Engineer: The target is an Rrf2 family transcriptional regulator from Planctomycetota: MKDIVVDLIRRDTDYAFRFMAQLTGAYSGGGRLSARVLAKDNEVSYSLACKILQKLAGAGLVESTMGPKGGFRLAKNPETIEFKQIIEAVQGPVSVNKCLMGDYQCPLKGKCPAHPKMAVLQSQINGYLKKLTLQEFISGE

The starting binder is a 115-residue nanobody: QVQLQESGGGLVQAGGSLRLSCAASGSIRGADFVTWYRQAPGKQREWVATMYKSGSIVYASSVEGRFTLSRDNAKNTVYLQMNSLKPEDTAVYYCNLLWRFVLYWGQGTQVTVSS

Here is the predicted structure of the unmutated complex.
């Protein structure tokens, strides 16, 4: 029997955290980084970086500008950007299991003894992810 | 854990030059960025310039053309060369860097530009 380790935070979301952290560097001055620089600095393909940045932009977490001095910057203050928002933009909500997902029909609907306890665990995870901001994450506190 | 120490501040006449140093206890080649800020008394902290891991540099419009960032990886030090200084550049200058998702700050160095 092979043991399986399951990551709650997918690889693309991990890259998104790295991009967001890097973009804090010149946020106060409106500084921008191109997708190519973000990809190079984080050892990610240009194609994947663009995909991730488009998801972050679609969620209102980054802004893009076209042109020779174009690129990406944080759309709002790092103190207001929740980890939950970054995760959901890239991979969708983190769920403890399928029975807690709104679009999933659990075979044990209404009869599952674990469901109430898993719902509490899910609530705790969601609460922490909402409480942790990008600024707090990079401050080391 | 990275420790930062700024140095090179002092008193200089308008039109003069200073070079600030931000010395790190560890390798700055691994840092995602190094940033200089400044804060004058009674004012909000102002972003000055950022150097990214790739070597890309962005300057605030108020200092572009007068200030130059550089780094010496062997000495784990980032330099801010400040030319054509104005009284408006008077402030405490701080560096910070992002390394392994943690933002480290220096203690600051005073720059005073007299008219």
């Amino acid at each position: 029997m092979k043991d399986i380790v399951v990551d709650l935070i997918r690889r693309d979301t991990d890259y998104a955290f790295r991009f967001m952290a890097q973009l804090t560097g010149a946020y106060s001055g409106g500084g921008r980084l191109s997708a190519r620089v973000l990809a190079k600095d984080n050892e990610v393909s240009y194609s994947l970086a663009c995909k991730i940045l488009q998801k972050l932009a679609g969620a209102g977490l980054v802004e893009s500008t076209m042109g020779p001095k174009g690129g990406f910057r944080l759309a709002k203050n790092p103190e207001t950007i929740e980890f939950k928002q970054i995760i959901e933009a890239v991979q969708g909500p983190v769920s403890v299991n399928k029975c807690l997902m709104g679009d999933y029909q659990c075979p044990l609907k209404g009869k599952c003894p674990a469901h109430p306890k898993m719902a509490v665990l899910q609530s705790q995870i969601n609460g922490y992810l909402k409480k942790l901001t990008l600024q707090e994450f990079i401050s080391g506190e | 854990q990275v420790q930062l120490q700024e140095s090179g501040g002092g008193l200089v006449q308008a039109g003069g030059s200073l070079r600030l140093s931000c010395a790190a206890s560890g390798s700055i080649r691994g840092a995602d960025f190094v940033t200089w800020y400044r804060q004058a008394p009674g004012k909000q902290r102002e972003w000055v310039a950022t150097m990214y891991k790739s070597g890309s540099i962005v300057y605030a419009s108020s200092v572009e053309g007068r200030f130059t960032l550089s780094r010496d990886n062997a000495k784990n030090t980032v330099y801010l060369q400040m030319n054509s200084l104005k009284p408006e550049d008077t402030a405490v200058y701080y560096c910070n860097l992002l390394w392994r998702f943690v933002l480290y700050w220096g203690q600051g160095t005073q720059v005073t530009v007299s008219s």

How does it sit?

Analyst: Structures and binding effects here are all predicted, not measured. Numbering is sequential along each chain, with no antibody scheme. The binder's CDR1 and CDR2 loops meet the helix around target G25, whose backbone hydrogen-bonds with binder T35 and T50. Framework W47 lies against target A26, S28 and G29, while CDR2 reaches target D41. CDR3 covers a largely nonpolar patch including target A21, F137 and I138.

Engineer: The first candidate has T50R and S56L in CDR2. T50 rests on target G25, and S56 grazes target V37. Does it hold on as well as before?

Analyst: No, it is predicted to hold far less well, with no reliable placement. Arginine may be too bulky so near the target's backbone, though the two substitutions are not separated.

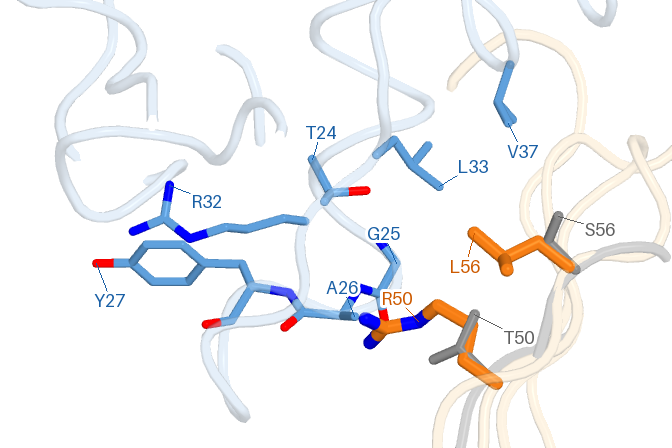
T50R and S56L overlaid on the earlier pose near target G25 and V37, with old side chains gray, new ones orange and target residues blue. The close-ups each come from a single predicted structure, whose polar contacts are dashed; only those that persist from model to model count as bonds in the text.

Engineer: In CDR3, F101 touches target F17, R18, A21 and F137. True or false: F101M would cost some binding.

Analyst: False; predicted binding improves, and F101M is kept. Methionine touches the same residues, so its flexible, nonpolar chain may simply fit them better than a rigid ring.

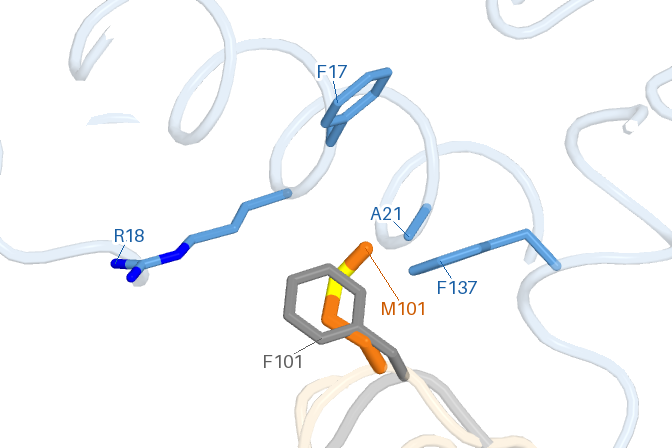
F101M among target F17, R18, A21 and F137.

Engineer: I'm considering ordering F33Y with V102R. F33, in CDR1, lies against target Q22 and G25, while V102 skims target I138 and G140. Better or worse than the best design so far?

Analyst: Better, by prediction, so both carry forward. Y33 keeps the ring's contacts and adds packing and a hydrogen bond with target T24, while R102 rests on target G140. Elsewhere, binder T35 and S54 gain hydrogen bonds to target G25 and D41, and binder W47 and Y52 lose target S28 and A26, respectively. The new hydroxyl plausibly helps, but cannot take sole credit.

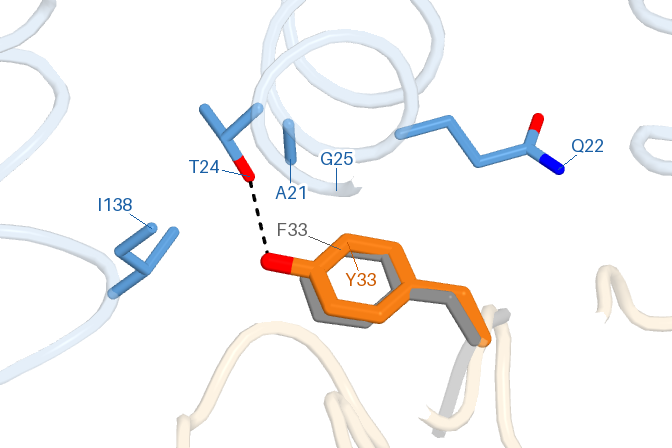
F33Y beside target Q22, T24 and G25.

Engineer: T50K alone replaces the threonine bonded to target G25. Does it tighten or loosen the modelled complex?

Analyst: It loosens it greatly, leaving no dependable pose. Glycine lets a partner approach the helix closely, and a long, charged lysine probably cannot fit where threonine does.

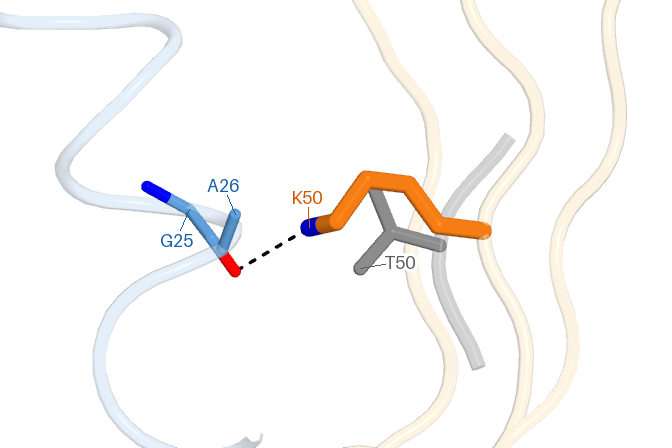
T50K beside target G25 and A26.

Engineer: Binder D32 brushes target Q22, and L103 lies against target I138, their backbones hydrogen-bonded. Are D32N and L103I likely to reinforce the interaction?

Analyst: No, they likely undermine it severely, and the binder's position becomes uncertain. Isoleucine branches near the backbone and might disturb that bond, but D32N could also contribute.

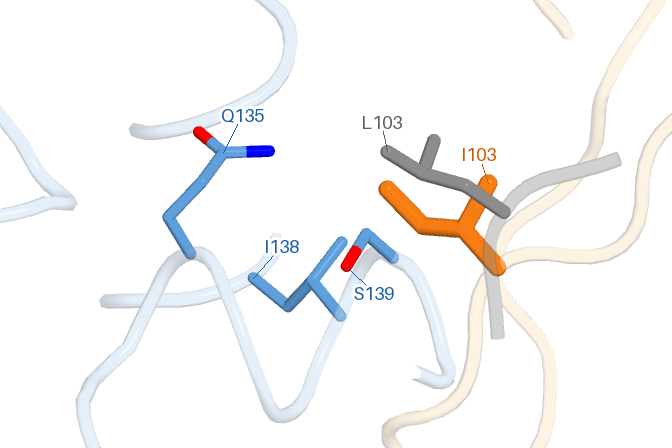
L103I near target Q135, I138 and S139.

Engineer: Y33S removes the ring lying over target Q22, T24 and G25. Does the binder hold on as well?

Analyst: No, its predicted hold is far weaker, and no clear pose emerges. Serine has a hydroxyl too, but presumably can neither reach target T24 nor cover the helix.

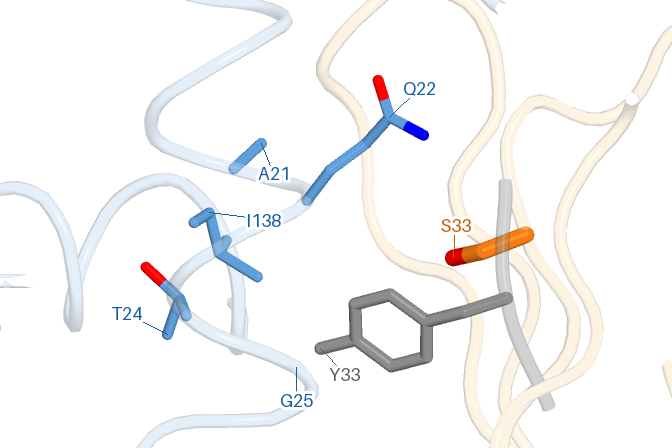
Y33S near target Q22, T24 and G25.

Engineer: Binder S54 touches target K40 and hydrogen-bonds to target D41 through both backbone and side chain. R102 meets target G140. True or false: S54Y with R102P would cost binding.

Analyst: True, the predicted loss is large, with no trustworthy placement. Proline could distort CDR3, or tyrosine could crowd CDR2.

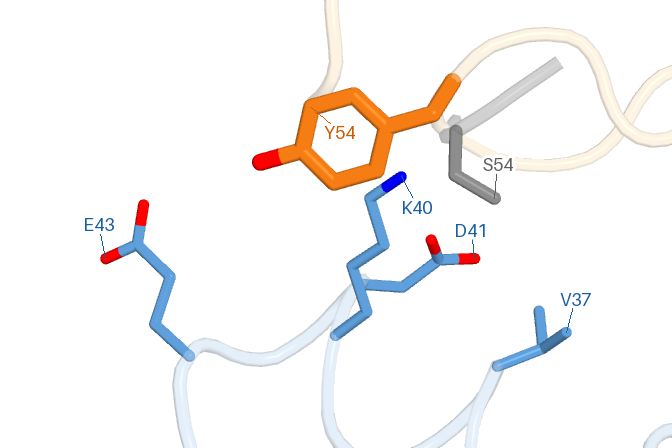
S54Y overlaid on the earlier pose near target K40, D41 and E43.

Engineer: What about ordering S54Y alone, replacing that serine at target D41? Better or worse than the best design so far?

Analyst: Worse; predicted binding drops. Y54 lies against target K40 and D41 and hydrogen-bonds to target E43, which apparently does not repay the lost bonds to D41. The milder drop suggests that R102P adds harm in the pair.

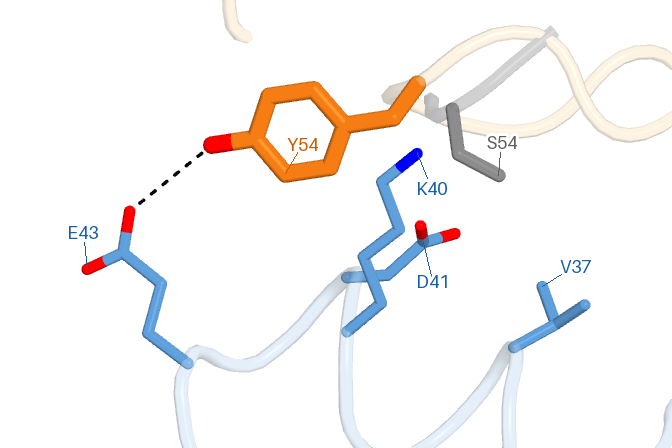
S54Y beside target K40, D41 and E43.

Engineer: D32E and T50S change a faint contact with target Q22 and the threonine seated on target G25. Is the modelled complex tighter or looser?

Analyst: Much looser. E32 still only grazes target Q22, while S50 keeps the hydrogen bond to target G25 but loses the packing. That suggests threonine's methyl group matters, although D32E is not excluded.

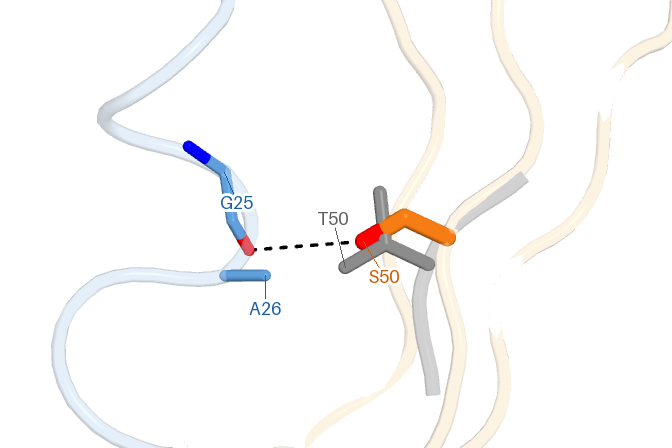
T50S beside target G25 and A26.

Engineer: Y33R replaces the ring bonded to target T24, and R102Y the arginine against target G140. Are they likely to reinforce the interaction?

Analyst: No, they likely weaken it sharply, and the pose is unresolved. As with serine, losing the ring at binder position 33 may be responsible, but R102Y's share is unknown.

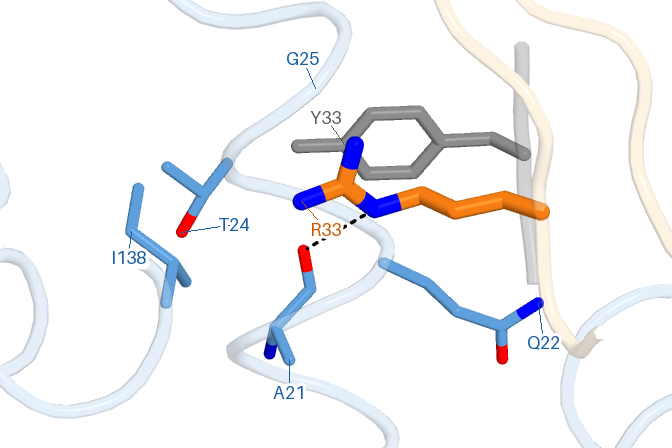
Y33R near target Q22, T24 and G25.

Engineer: Take D32S, V58L, W99L and M101L together. D32 skims target Q22, V58 skims target G31 and R32, and W99 has no lasting contact. M101 touches target F17, R18, A21 and F137. Does this candidate hold on as well?

Analyst: Yes, and even better in the prediction, so all four are kept. L58, in CDR2, now settles against target G31, while L101 keeps only target R18 and F137. S32 remains marginal, and L99 makes no steady contact. Leucine's extra reach at 58 may help, but no substitution is isolated.

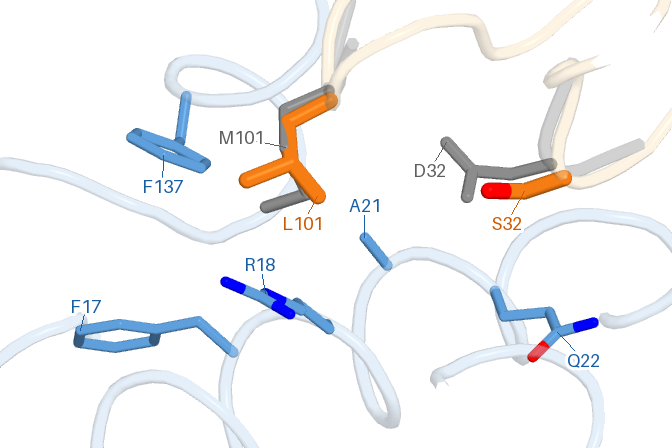
M101L and D32S near target R18, Q22 and F137.

Engineer: Y33 and T50 cover target G25, L98 touches target A21 and I138, and L101 meets target R18 and F137. True or false: Y33T, T50L, L98F and L101W together would cost binding.

Analyst: True, predicted binding falls steeply, without a credible pose. The candidate loses the ring at 33 and the hydroxyl at 50, and larger aromatics may crowd CDR3. Any of these could be responsible.

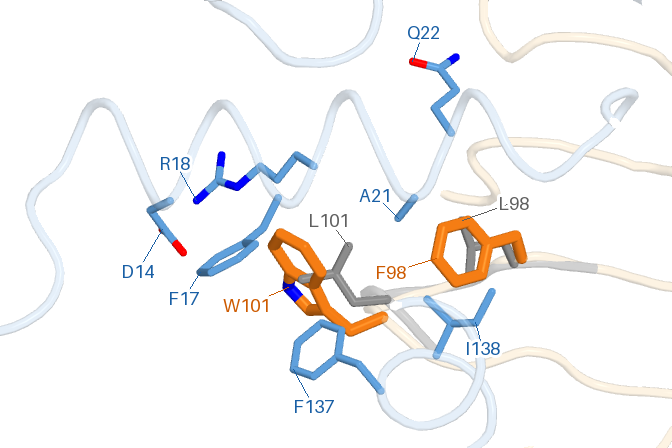
L101W and L98F overlaid on the earlier pose near target R18, A21, F137 and I138.

Engineer: S54's backbone bonds to target D41, and S56 brushes target V37. If I order S54N with S56K, should I expect better or worse binding?

Analyst: Worse is expected. N54 keeps the backbone bond and adds packing against target D41, and K56 reaches target L33. These added contacts do not explain the drop.

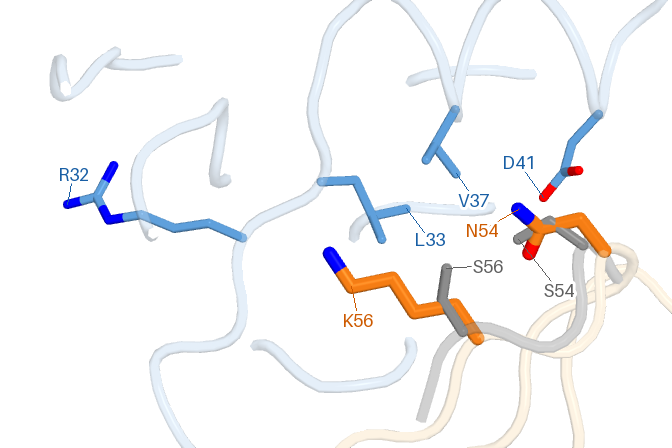
S54N and S56K near target L33, V37 and D41.

Engineer: R29E in CDR1 and R100N in CDR3 replace arginines with no stable target contact. Do they tighten or loosen the modelled complex?

Analyst: Neither; it is about the same, and they are not kept. The new residues also stay out of the interface, which probably explains why the charge change matters little.

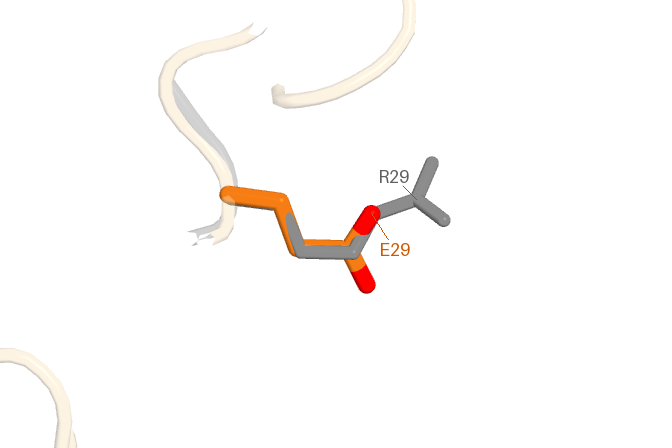
R29E, with no target residue close enough to draw.

Engineer: Binder Y52 lies against target Q22 and L33, and L103 pairs with target I138. Are Y52I and L103N likely to reinforce the interaction?

Analyst: No, they likely undermine it badly, leaving no convincing placement. Isoleucine may not span the surface the ring covers, and polar asparagine probably suits target I138 poorly. Their separate effects are unknown.

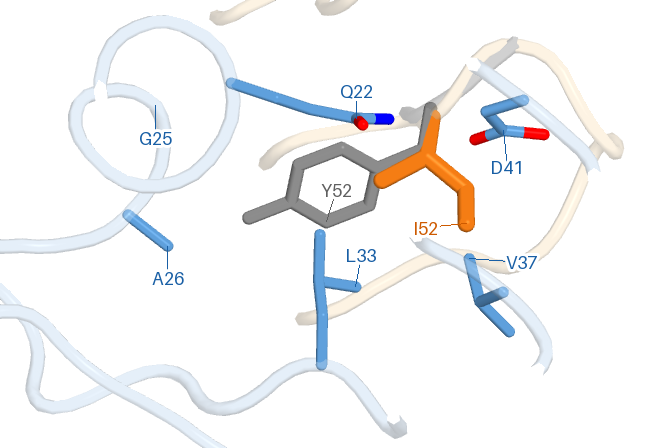
Y52I overlaid on the earlier pose near target Q22 and L33.

Engineer: Which design is best overall?

Analyst: The one carrying D32S, F33Y, V58L, W99L, F101L and V102R relative to the start: QVQLQESGGGLVQAGGSLRLSCAASGSIRGASYVTWYRQAPGKQREWVATMYKSGSILYASSVEGRFTLSRDNAKNTVYLQMNSLKPEDTAVYYCNLLLRLRLYWGQGTQVTVSS

Its predicted binding is far better than the starting design's, and its interface is modelled with confidence.

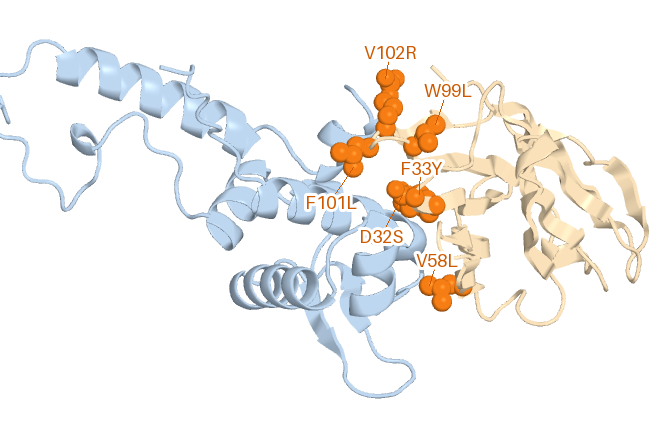
The final complex, with the target pale blue, the binder pale orange and side chains that differ from the start as orange spheres.

Engineer: What does this target want from a binder?

Analyst: The predictions favor a close fit around target G25: tyrosine at binder 33 to cover the helix and bond to target T24, and threonines at 35 and 50 to bond to the backbone, flanked by binder W47 and Y52. At target D41, they favor a small serine at binder 54, next to K53. On the nonpolar patch, the best design uses leucines at binder 98, 101 and 103, with L103's backbone bonded to target I138. Methionine also suits 101, where it beats phenylalanine.

The predictions argue against long, charged residues at binder 50, losing the ring at 33, and tyrosine at 54. Proline at 102 and replacements for Y52, L98 or L103 also look risky, though that evidence comes only from combined substitutions.